User: A tryptophan on a strand of the target, a DUF985 domain-containing protein from Microbacterium, meets several side chains of this 75-residue minibinder. What surrounds it?

Target: MMEHVNRHPRADEWIERLGLRVLEGESGWWTPAFRSDVEVRTVDGVASPAANAIYYLLDPRRPINAWHWLAADDTHVIVDGGPVEYVVVDSDGVVTSSVVTRETRPMITVPAGSYKALRLVDPAGFALICSVVTPAWTPDRVRIGPPTRIERPAWLDDLTMSELTTGVAGVRRCSGRPAT

Starting binder: MWTPEELEARLDEIVEEMEDVIDENDPTPDQLAKMYAYLRQFEQEVFLVARDASEEEMEELRQEAIDKFYEILAQ

Structure prediction before any mutation:
Amino acid sequence: MMEHVNRHPRADEWIERLGLRVLEGESGWWTPAFRSDVEVRTVDGVASPAANAIYYLLDPRRPINAWHWLAADDTHVIVDGGPVEYVVVDSDGVVTSSVVTRETRPMITVPAGSYKALRLVDPAGFALICSVVTPAWTPDRVRIGPPTRIERPAWLDDLTMSELTTGVAGVRRCSGRPAT
Amino acid sequence: MWTPEELEARLDEIVEEMEDVIDENDPTPDQLAKMYAYLRQFEQEVFLVARDASEEEMEELRQEAIDKFYEILAQ
């Protein structure tokens, strides 16, 4: 089809094998894998399953999981592919970037109350991720969209923020001006 | 009983209906974000429940999802 140039064959194998579907709103591919029958109570007294898990995949067609916030811990393990860059804004407004790789750093936990976005380091690559959320993901404890009141480090420039907000990689012009 | 192919086709039909509600009602950005979050919840419920669901149970899930969209639009 028209996306042959923008495909990764191992990603396509995983999409078929696991039956992954487009994740609307955040981009990427996903399927539910597990939800716990163990129940916990949150600090505000709401009953919730203790955990859930999904398979999540980034590939050349969908290389970015856009900004979102969770009131729960989100642990990601790279199952195949990578590396993946995570940009996290914690509840104190501290901005960090971490690169997660299968070989040397296969796991990251983003703590509850953080904004998170992630992207393929190589946009022609792919990454299959297992995401475990504790307590279980519910739509009431999610905010989709960028953090709005942060001091951005210089590397988190306007183009990068735009890409992480839309889930669509932009086109950078050489030096920002055509003459060089 | 639903084969995997039948279940996927039914899920696609309902998701398309939910997207039509979005398109027809011009939600605000905040409403839209909530609607996509509940679409994900709906897909999770179908995946976890529906391989053994009756047609009636699937219809109940669909109606709950559509009702939730209209609740969000009323906010």
């Amino acid at each position: 089809m028209m996306e042959h140039v923008n495909r990764h064959p191992r990603a396509d194998e995983w999409i078929e094998r696991l039956g992954l579907r487009v994740l609307e709103g955040e981009s990427g591919w996903w399927t539910p894998a597990f939800r716990s029958d163990v129940e916990v109570r949150t600090v505000d007294g709401v009953a919730s399953p203790a955990a859930n898990a999904i398979y999540y995949l980034l590939d050349p067609r969908r290389p970015i999981n856009a900004w979102h916030w969770l009131a729960a811990d989100d642990t990601h393990v790279i199952v195949d592919g990578g590396p993946v860059e995570y940009v996290v804004v914690d509840s104190d407004g501290v901005v960090t970037s971490s690169v997660v790789t299968r070989e040397t750093r296969p796991m990251i936990t983003v703590p509850a109350g953080s904004y998170k976005a992630l992207r393929l380091v190589d946009p022609a690559g792919f990454a299959l991720i297992c995401s475990v959320v504790t307590p279980a993901w519910t739509p009431d404890r999610v905010r989709i969209g960028p953090p709005t009141r942060i001091e951005r480090p210089a590397w988190l420039d306007d183009l990068t923020m735009s890409e992480l907000t839309t889930g669509v990689a932009g086109v950078r012009r050489c030096s920002g001006r055509p003459a060089t | 009983m639903w084969t995997p192919e039948e279940l996927e086709a039914r899920l696609d039909e309902i998701v398309e209906e939910m997207e039509d509600v979005i398109d027809e009602n011009d939600p605000t950005p905040d409403q839209l974000a909530k609607m996509y979050a509940y679409l994900r919840q709906f897909e999770q419920e179908v995946f976890l429940v529906a391989r053994d669901a009756s047609e009636e149970e699937m219809e109940e899930l669909r109606q709950e999802a559509i009702d939730k969209f209209y609740e969000i639009l009323a906010q």

Reply: That is target W30, which lies with L23, P32, W137 and P139 on a largely nonpolar surface. Charged target residues border it: R21, E24, E26 and R35. The binder lays helix 2 across this site, while helix 1 reaches R21 and E24. Nothing here is measured; every structure and every effect on binding is a model's prediction.

User: After Q41G, how well does this binder bind?

Reply: Far less well, the model predicts. Binder Q41, on helix 2, rests against target P139, and the mutant has no reliable docked position. Glycine removes that side chain and tends to loosen helices, so either effect could be responsible. The start remains the running best.

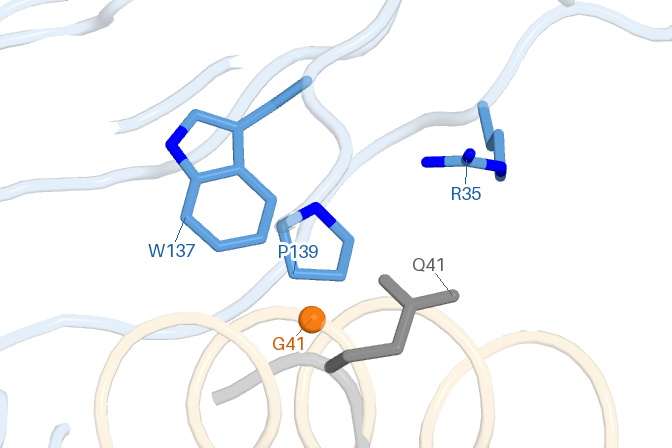
Q41G beside target R35, W137 and P139, with the old side chain gray, the new residue orange and target residues blue. The close-ups each come from a single predicted structure, whose polar contacts are dashed; the description keeps to bonds found in a majority of the models.

User: Does L11W improve binding, or is it a liability?

Reply: Neither; it is predicted to be neutral and is not kept. Leucine and tryptophan both lean on target R21 from helix 1. Binder Q44 gains a hydrogen bond to target N52, and binder L48 reaches target A33 and F34, without evident benefit.

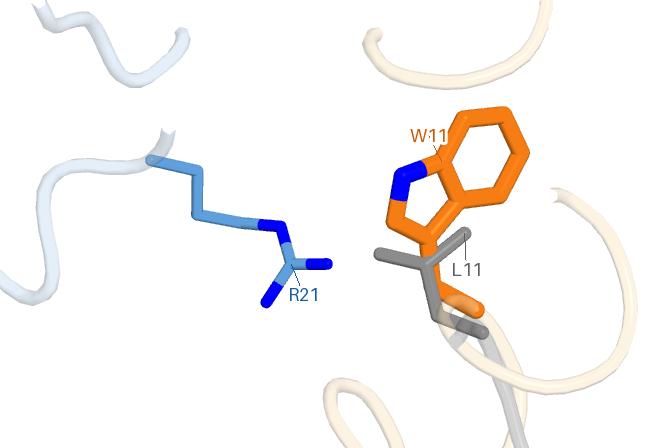
L11W beside target R21.

User: Is L48Q/E59D an improvement or a regression over the running best?

Reply: A large predicted regression. Beforehand, L48 on binder helix 2 only grazes target R35, and E59 on helix 3 has no lasting target contact. Afterwards, the binder cannot be placed with confidence. Those sparse contacts don't explain the loss, and this pair cannot show which mutation matters.

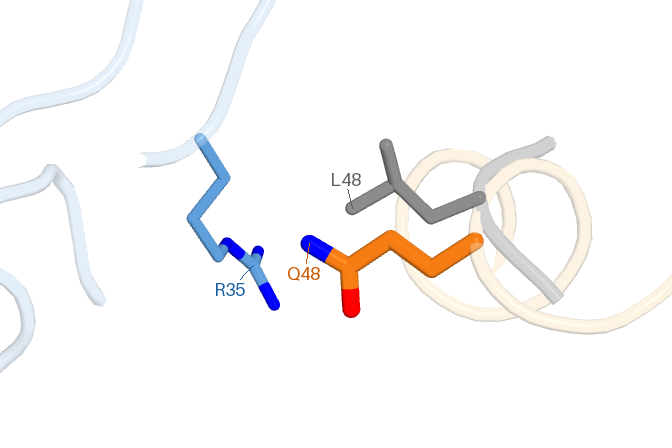
L48Q near target R35, with the mutant overlaid on the earlier pose.

User: What's the binding verdict on F47L?

Reply: Favorable: much stronger predicted binding, making this the running best. Position 47 on helix 2 sits against target P32 with either side chain, while binder Q44 loses its contact with target W30. The smaller leucine may fit beside the proline more comfortably than a rigid ring, though the contacts alone don't account for so large a gain.

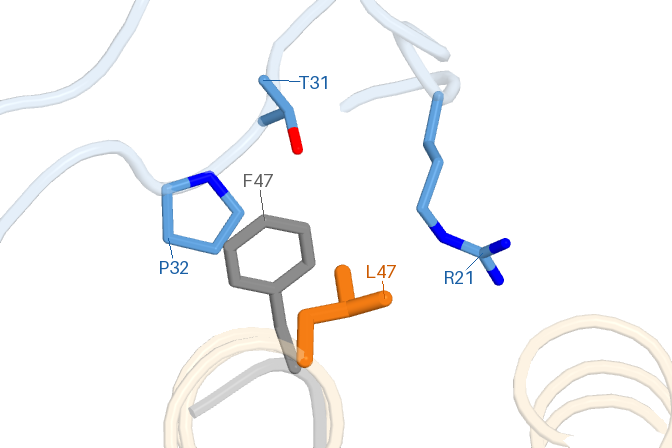
F47L beside target R21, T31 and P32.

User: With F47L carried forward, what verdict would you give R40F?

Reply: Unfavorable; modelled binding goes down. Binder R40, on helix 2, lies along target L23, W30 and W137 and forms a salt bridge with E26. Phenylalanine keeps the packing and adds target I54 but loses the bridge. Binder A37 also gains target W137, and binder Q44 gains target W30 and N52. Arginine's flexible stem and charged tip may simply suit a nonpolar patch beside an acidic loop better.

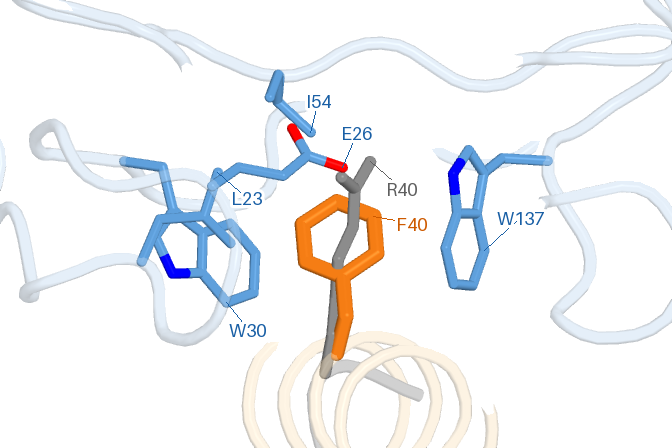
R40F among target L23, E26, W30, I54 and W137.

User: How well does the binder do after Y36Q/E43Q?

Reply: It is expected to bind less well. On helix 2, Y36 covers target E24 and G25, whereas glutamine reaches only E24. Binder E43 touches target W30 and forms a salt bridge with R21; glutamine keeps W30 but turns the bridge into a hydrogen bond. Either the reduced coverage or the lost charge could be the cost.

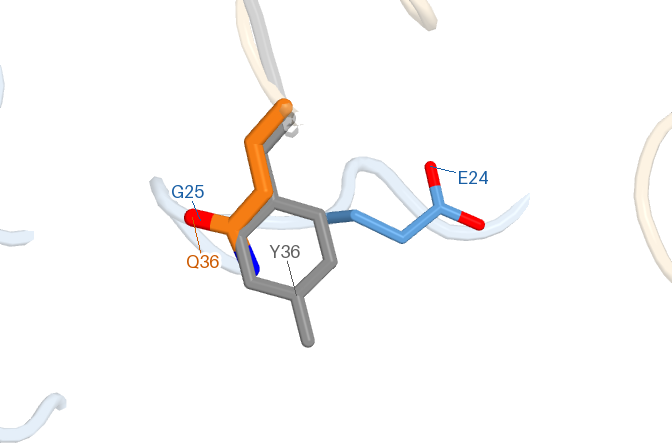
Y36Q beside target E24 and G25.

User: Does L48V help binding, or is it a liability?

Reply: It's a serious liability in the prediction. In the running best, binder L48 touches target P32. Valine does too, and binder Q44 regains target W30, so the contacts leave the drop unexplained. Valine's shorter reach and poorer helix-forming tendency are possible causes.

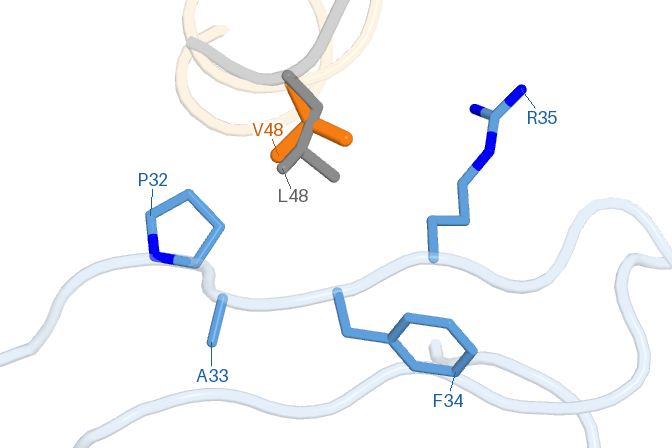
L48V beside target P32, A33, F34 and R35.

User: In terms of binding, is Y36R an improvement or a regression?

Reply: A predicted regression. Arginine stays against target E24 but forms no salt bridge and gives up G25. Binder L39 also loses target E24, although binder Q44 regains target W30. The flat tyrosine ring probably covers this loop better than a flexible chain, even one of complementary charge.

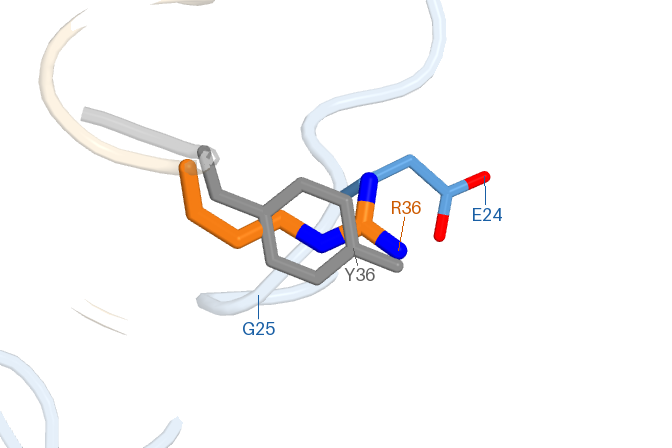
Y36R beside target E24 and G25.

User: What's the verdict on L48Q alone?

Reply: Unfavorable: far weaker computed binding. Where leucine meets target P32, glutamine leaves the binder without a dependable pose. On this background, then, the mutation is damaging without E59D. Together with valine, it suggests that position 48 needs both leucine's nonpolar character and its shape.

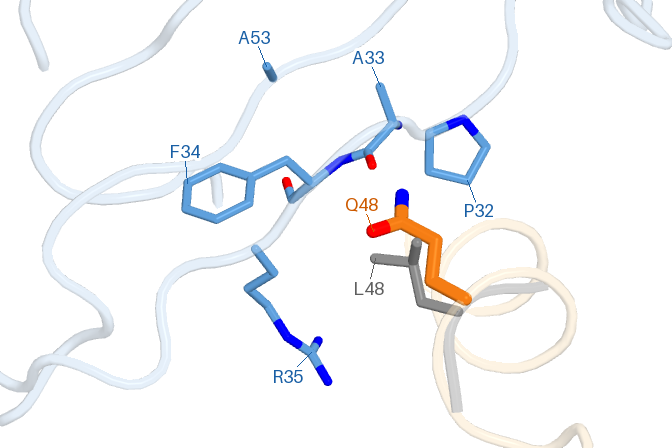
L48Q overlaid on the earlier pose, near target P32, A33, F34, R35 and A53.

User: What verdict would you give A33T/E43W?

Reply: Unfavorable; predicted binding falls sharply. Binder A33, on helix 2, only brushes target I144, while binder E43 engages target R21 and W30. The mutant has no trustworthy placement. Swapping an acid for a bulky ring could disrupt the fit, but the threonine's share is unknown.

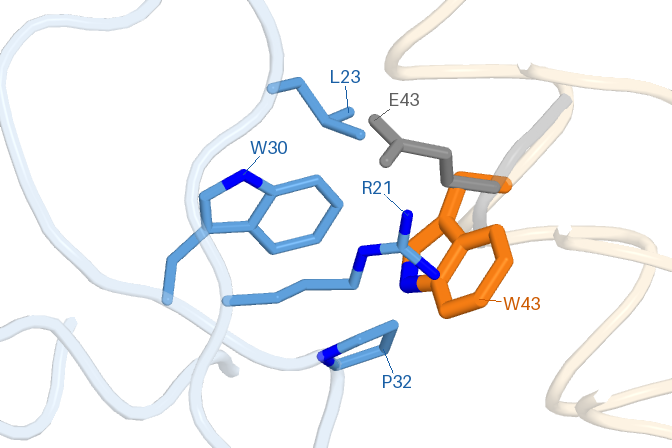
E43W near target R21, L23, W30 and P32.

User: After Q41V, how well does it bind?

Reply: Much less well, according to the model. Valine retains glutamine's contact with target P139 and adds W137, so no missing contact explains it. Valine and glycine both favor helices less than glutamine does, which may be their shared problem.

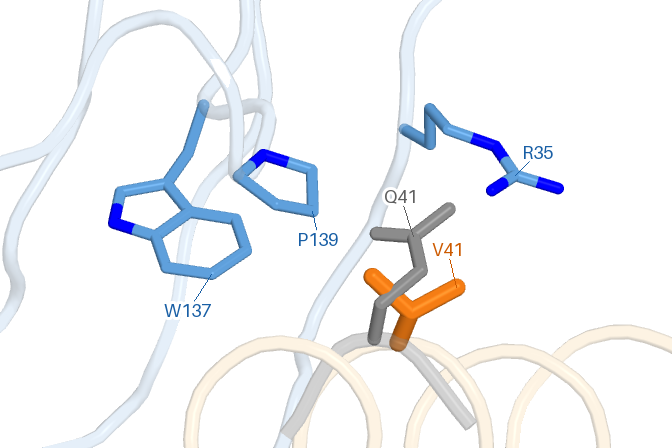
Q41V beside target R35, W137 and P139.

User: Does E43F improve binding, or is it a liability?

Reply: It's a major predicted liability. The ring spreads over target R21, L23, W30 and P32 but cannot form glutamate's salt bridge with R21. Its neighbors shift too: binder V15 and E19 gain contacts with target L23 and E24, while binder L11, L39 and R40 lose target R21, E24 and L23, respectively. Broader packing seems a poor trade for the charge pair.

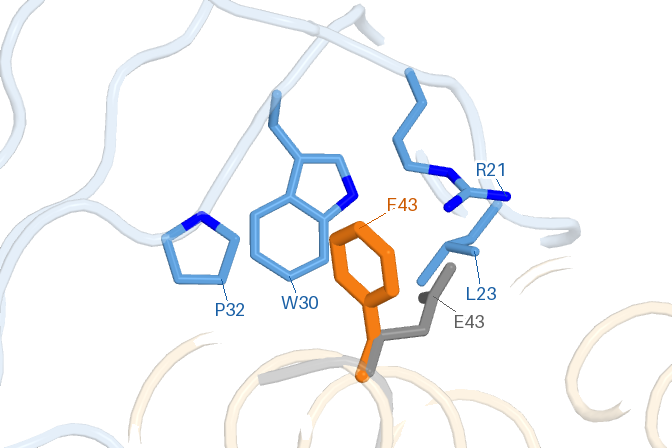
E43F among target R21, L23, W30 and P32.

User: Is A33W/R40L an improvement or a regression over the running best?

Reply: A regression in modelled binding. Tryptophan extends alanine's faint touch on target I144 across V142, R143 and I144. Leucine keeps arginine's packing against target L23, W30 and W137 but loses the E26 bridge, and binder Q44 regains target W30. This resembles R40F, though the two mutations' effects can't be separated.

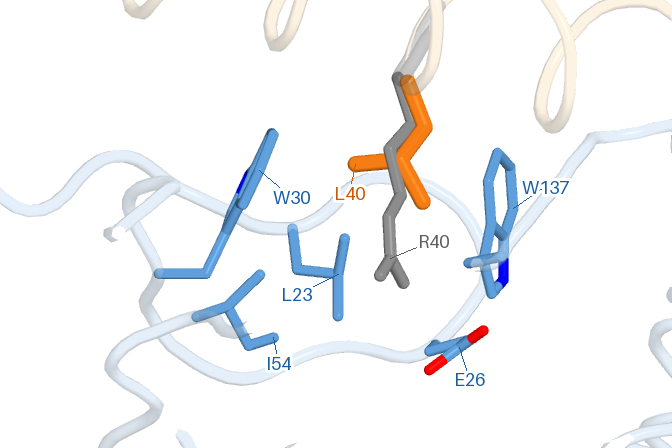
R40L among target L23, E26, W30, I54 and W137.

User: What's the binding verdict on E43M?

Reply: Unfavorable: weaker predicted binding. Methionine touches target R21 and W30 without the salt bridge. Binder A33 and L48 gain target I144 and A33, respectively, while binder L11 loses target R21. A flexible chain may be easier to accommodate than phenylalanine, but it still lacks the charge.

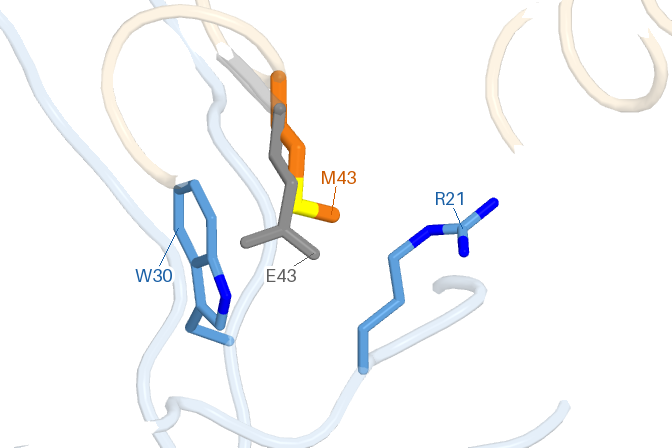
E43M beside target R21 and W30.

User: What verdict would you give A33S/V49D?

Reply: Favorable; predicted binding goes up, and both mutations join F47L in the running best. Serine settles against target I144 and hydrogen-bonds to its backbone, which alanine's methyl cannot do. Further along helix 2, V49 hardly reaches target R35, whereas aspartate forms a salt bridge with it. Binder L48 also gains R35. In exchange, binder E45 loses its bridge to R35, and binder R40 its bridge to target E26, so neither appears essential. Either mutation, or both, could supply the gain.

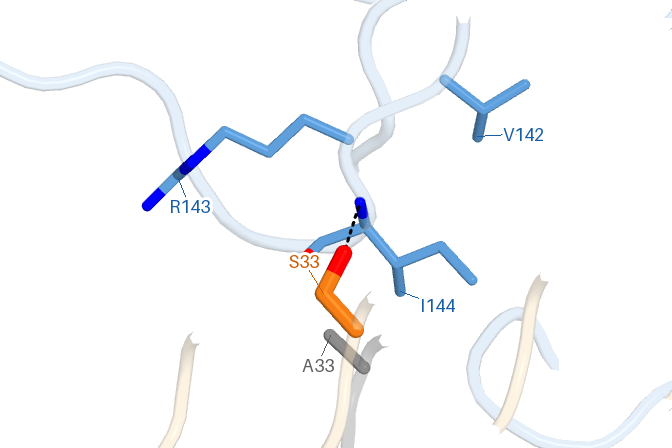
A33S beside target V142, R143 and I144.

User: After adding E19L, how well does it bind?

Reply: Better, the model predicts, so this becomes the running best. On helix 1, binder E19 presses its negative charge close to target E24. Leucine preserves the packing without the charge, which probably relieves repulsion.

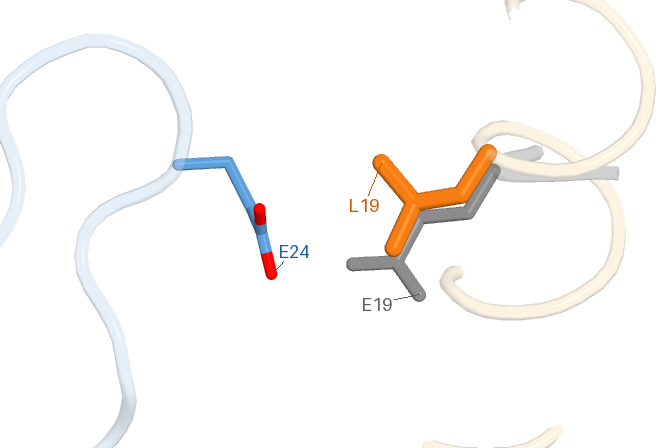
E19L beside target E24.

User: Does E43V improve binding, or is it a liability?

Reply: It's a severe predicted liability. The binder adopts a different pose, with position 43 against target T166, V168 and V171 instead of R21 and W30. Those contacts more likely reflect a lost anchor than a useful alternative site.

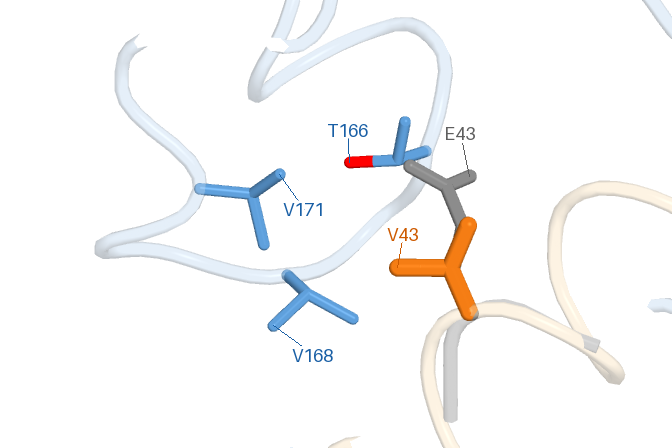
E43V near target T166, V168 and V171, with the old binder overlaid on the new pose.

User: Is E43W alone an improvement or a regression?

Reply: A large regression in computed binding. Tryptophan lies against target R21 and W30, but the salt bridge disappears and binder L11 loses R21, as with phenylalanine and methionine. Again, nonpolar contact appears unable to replace the acid.

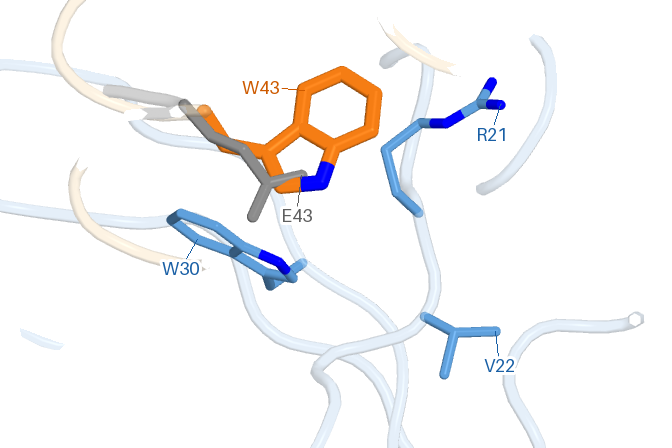
E43W beside target R21, V22 and W30.

User: Which design ranks best overall?

Reply: E19L/A33S/F47L/V49D, which is predicted to bind far better than the start and has a confidently modelled interface.

Its sequence: MWTPEELEARLDEIVEEMLDVIDENDPTPDQLSKMYAYLRQFEQEVLLDARDASEEEMEELRQEAIDKFYEILAQ

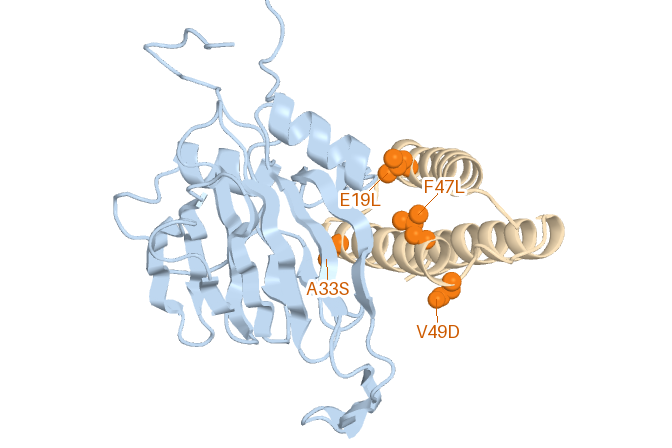
The whole final complex, with the target pale blue, the binder pale orange and side chains that differ from the start as orange spheres.

User: What does this target want from a binder?

Reply: The predictions favor a helix that covers the surface around target W30 and pairs acids with the bordering arginines. Binder E43 is the clearest case: it bridges to target R21, as does binder D12, and every mutant replacing it ranks lower. The model also prefers binder R40 along target L23, W30 and W137, binder Y36 over target E24 and G25, and binder Q41 against target P139. Beside target P32, it favors leucine at both 47 and 48.

At the edges, a small hydrogen-bonding residue at 33 for the backbone of target I144 and an acid at 49 for target R35 are favored as a pair. So is an uncharged leucine at 19, on its own, facing target E24.

The predictions argue against like charges across the interface, glycine or valine at 41, valine or glutamine at 48, and nonpolar replacements at 40 or 43, even when these touch more of the target.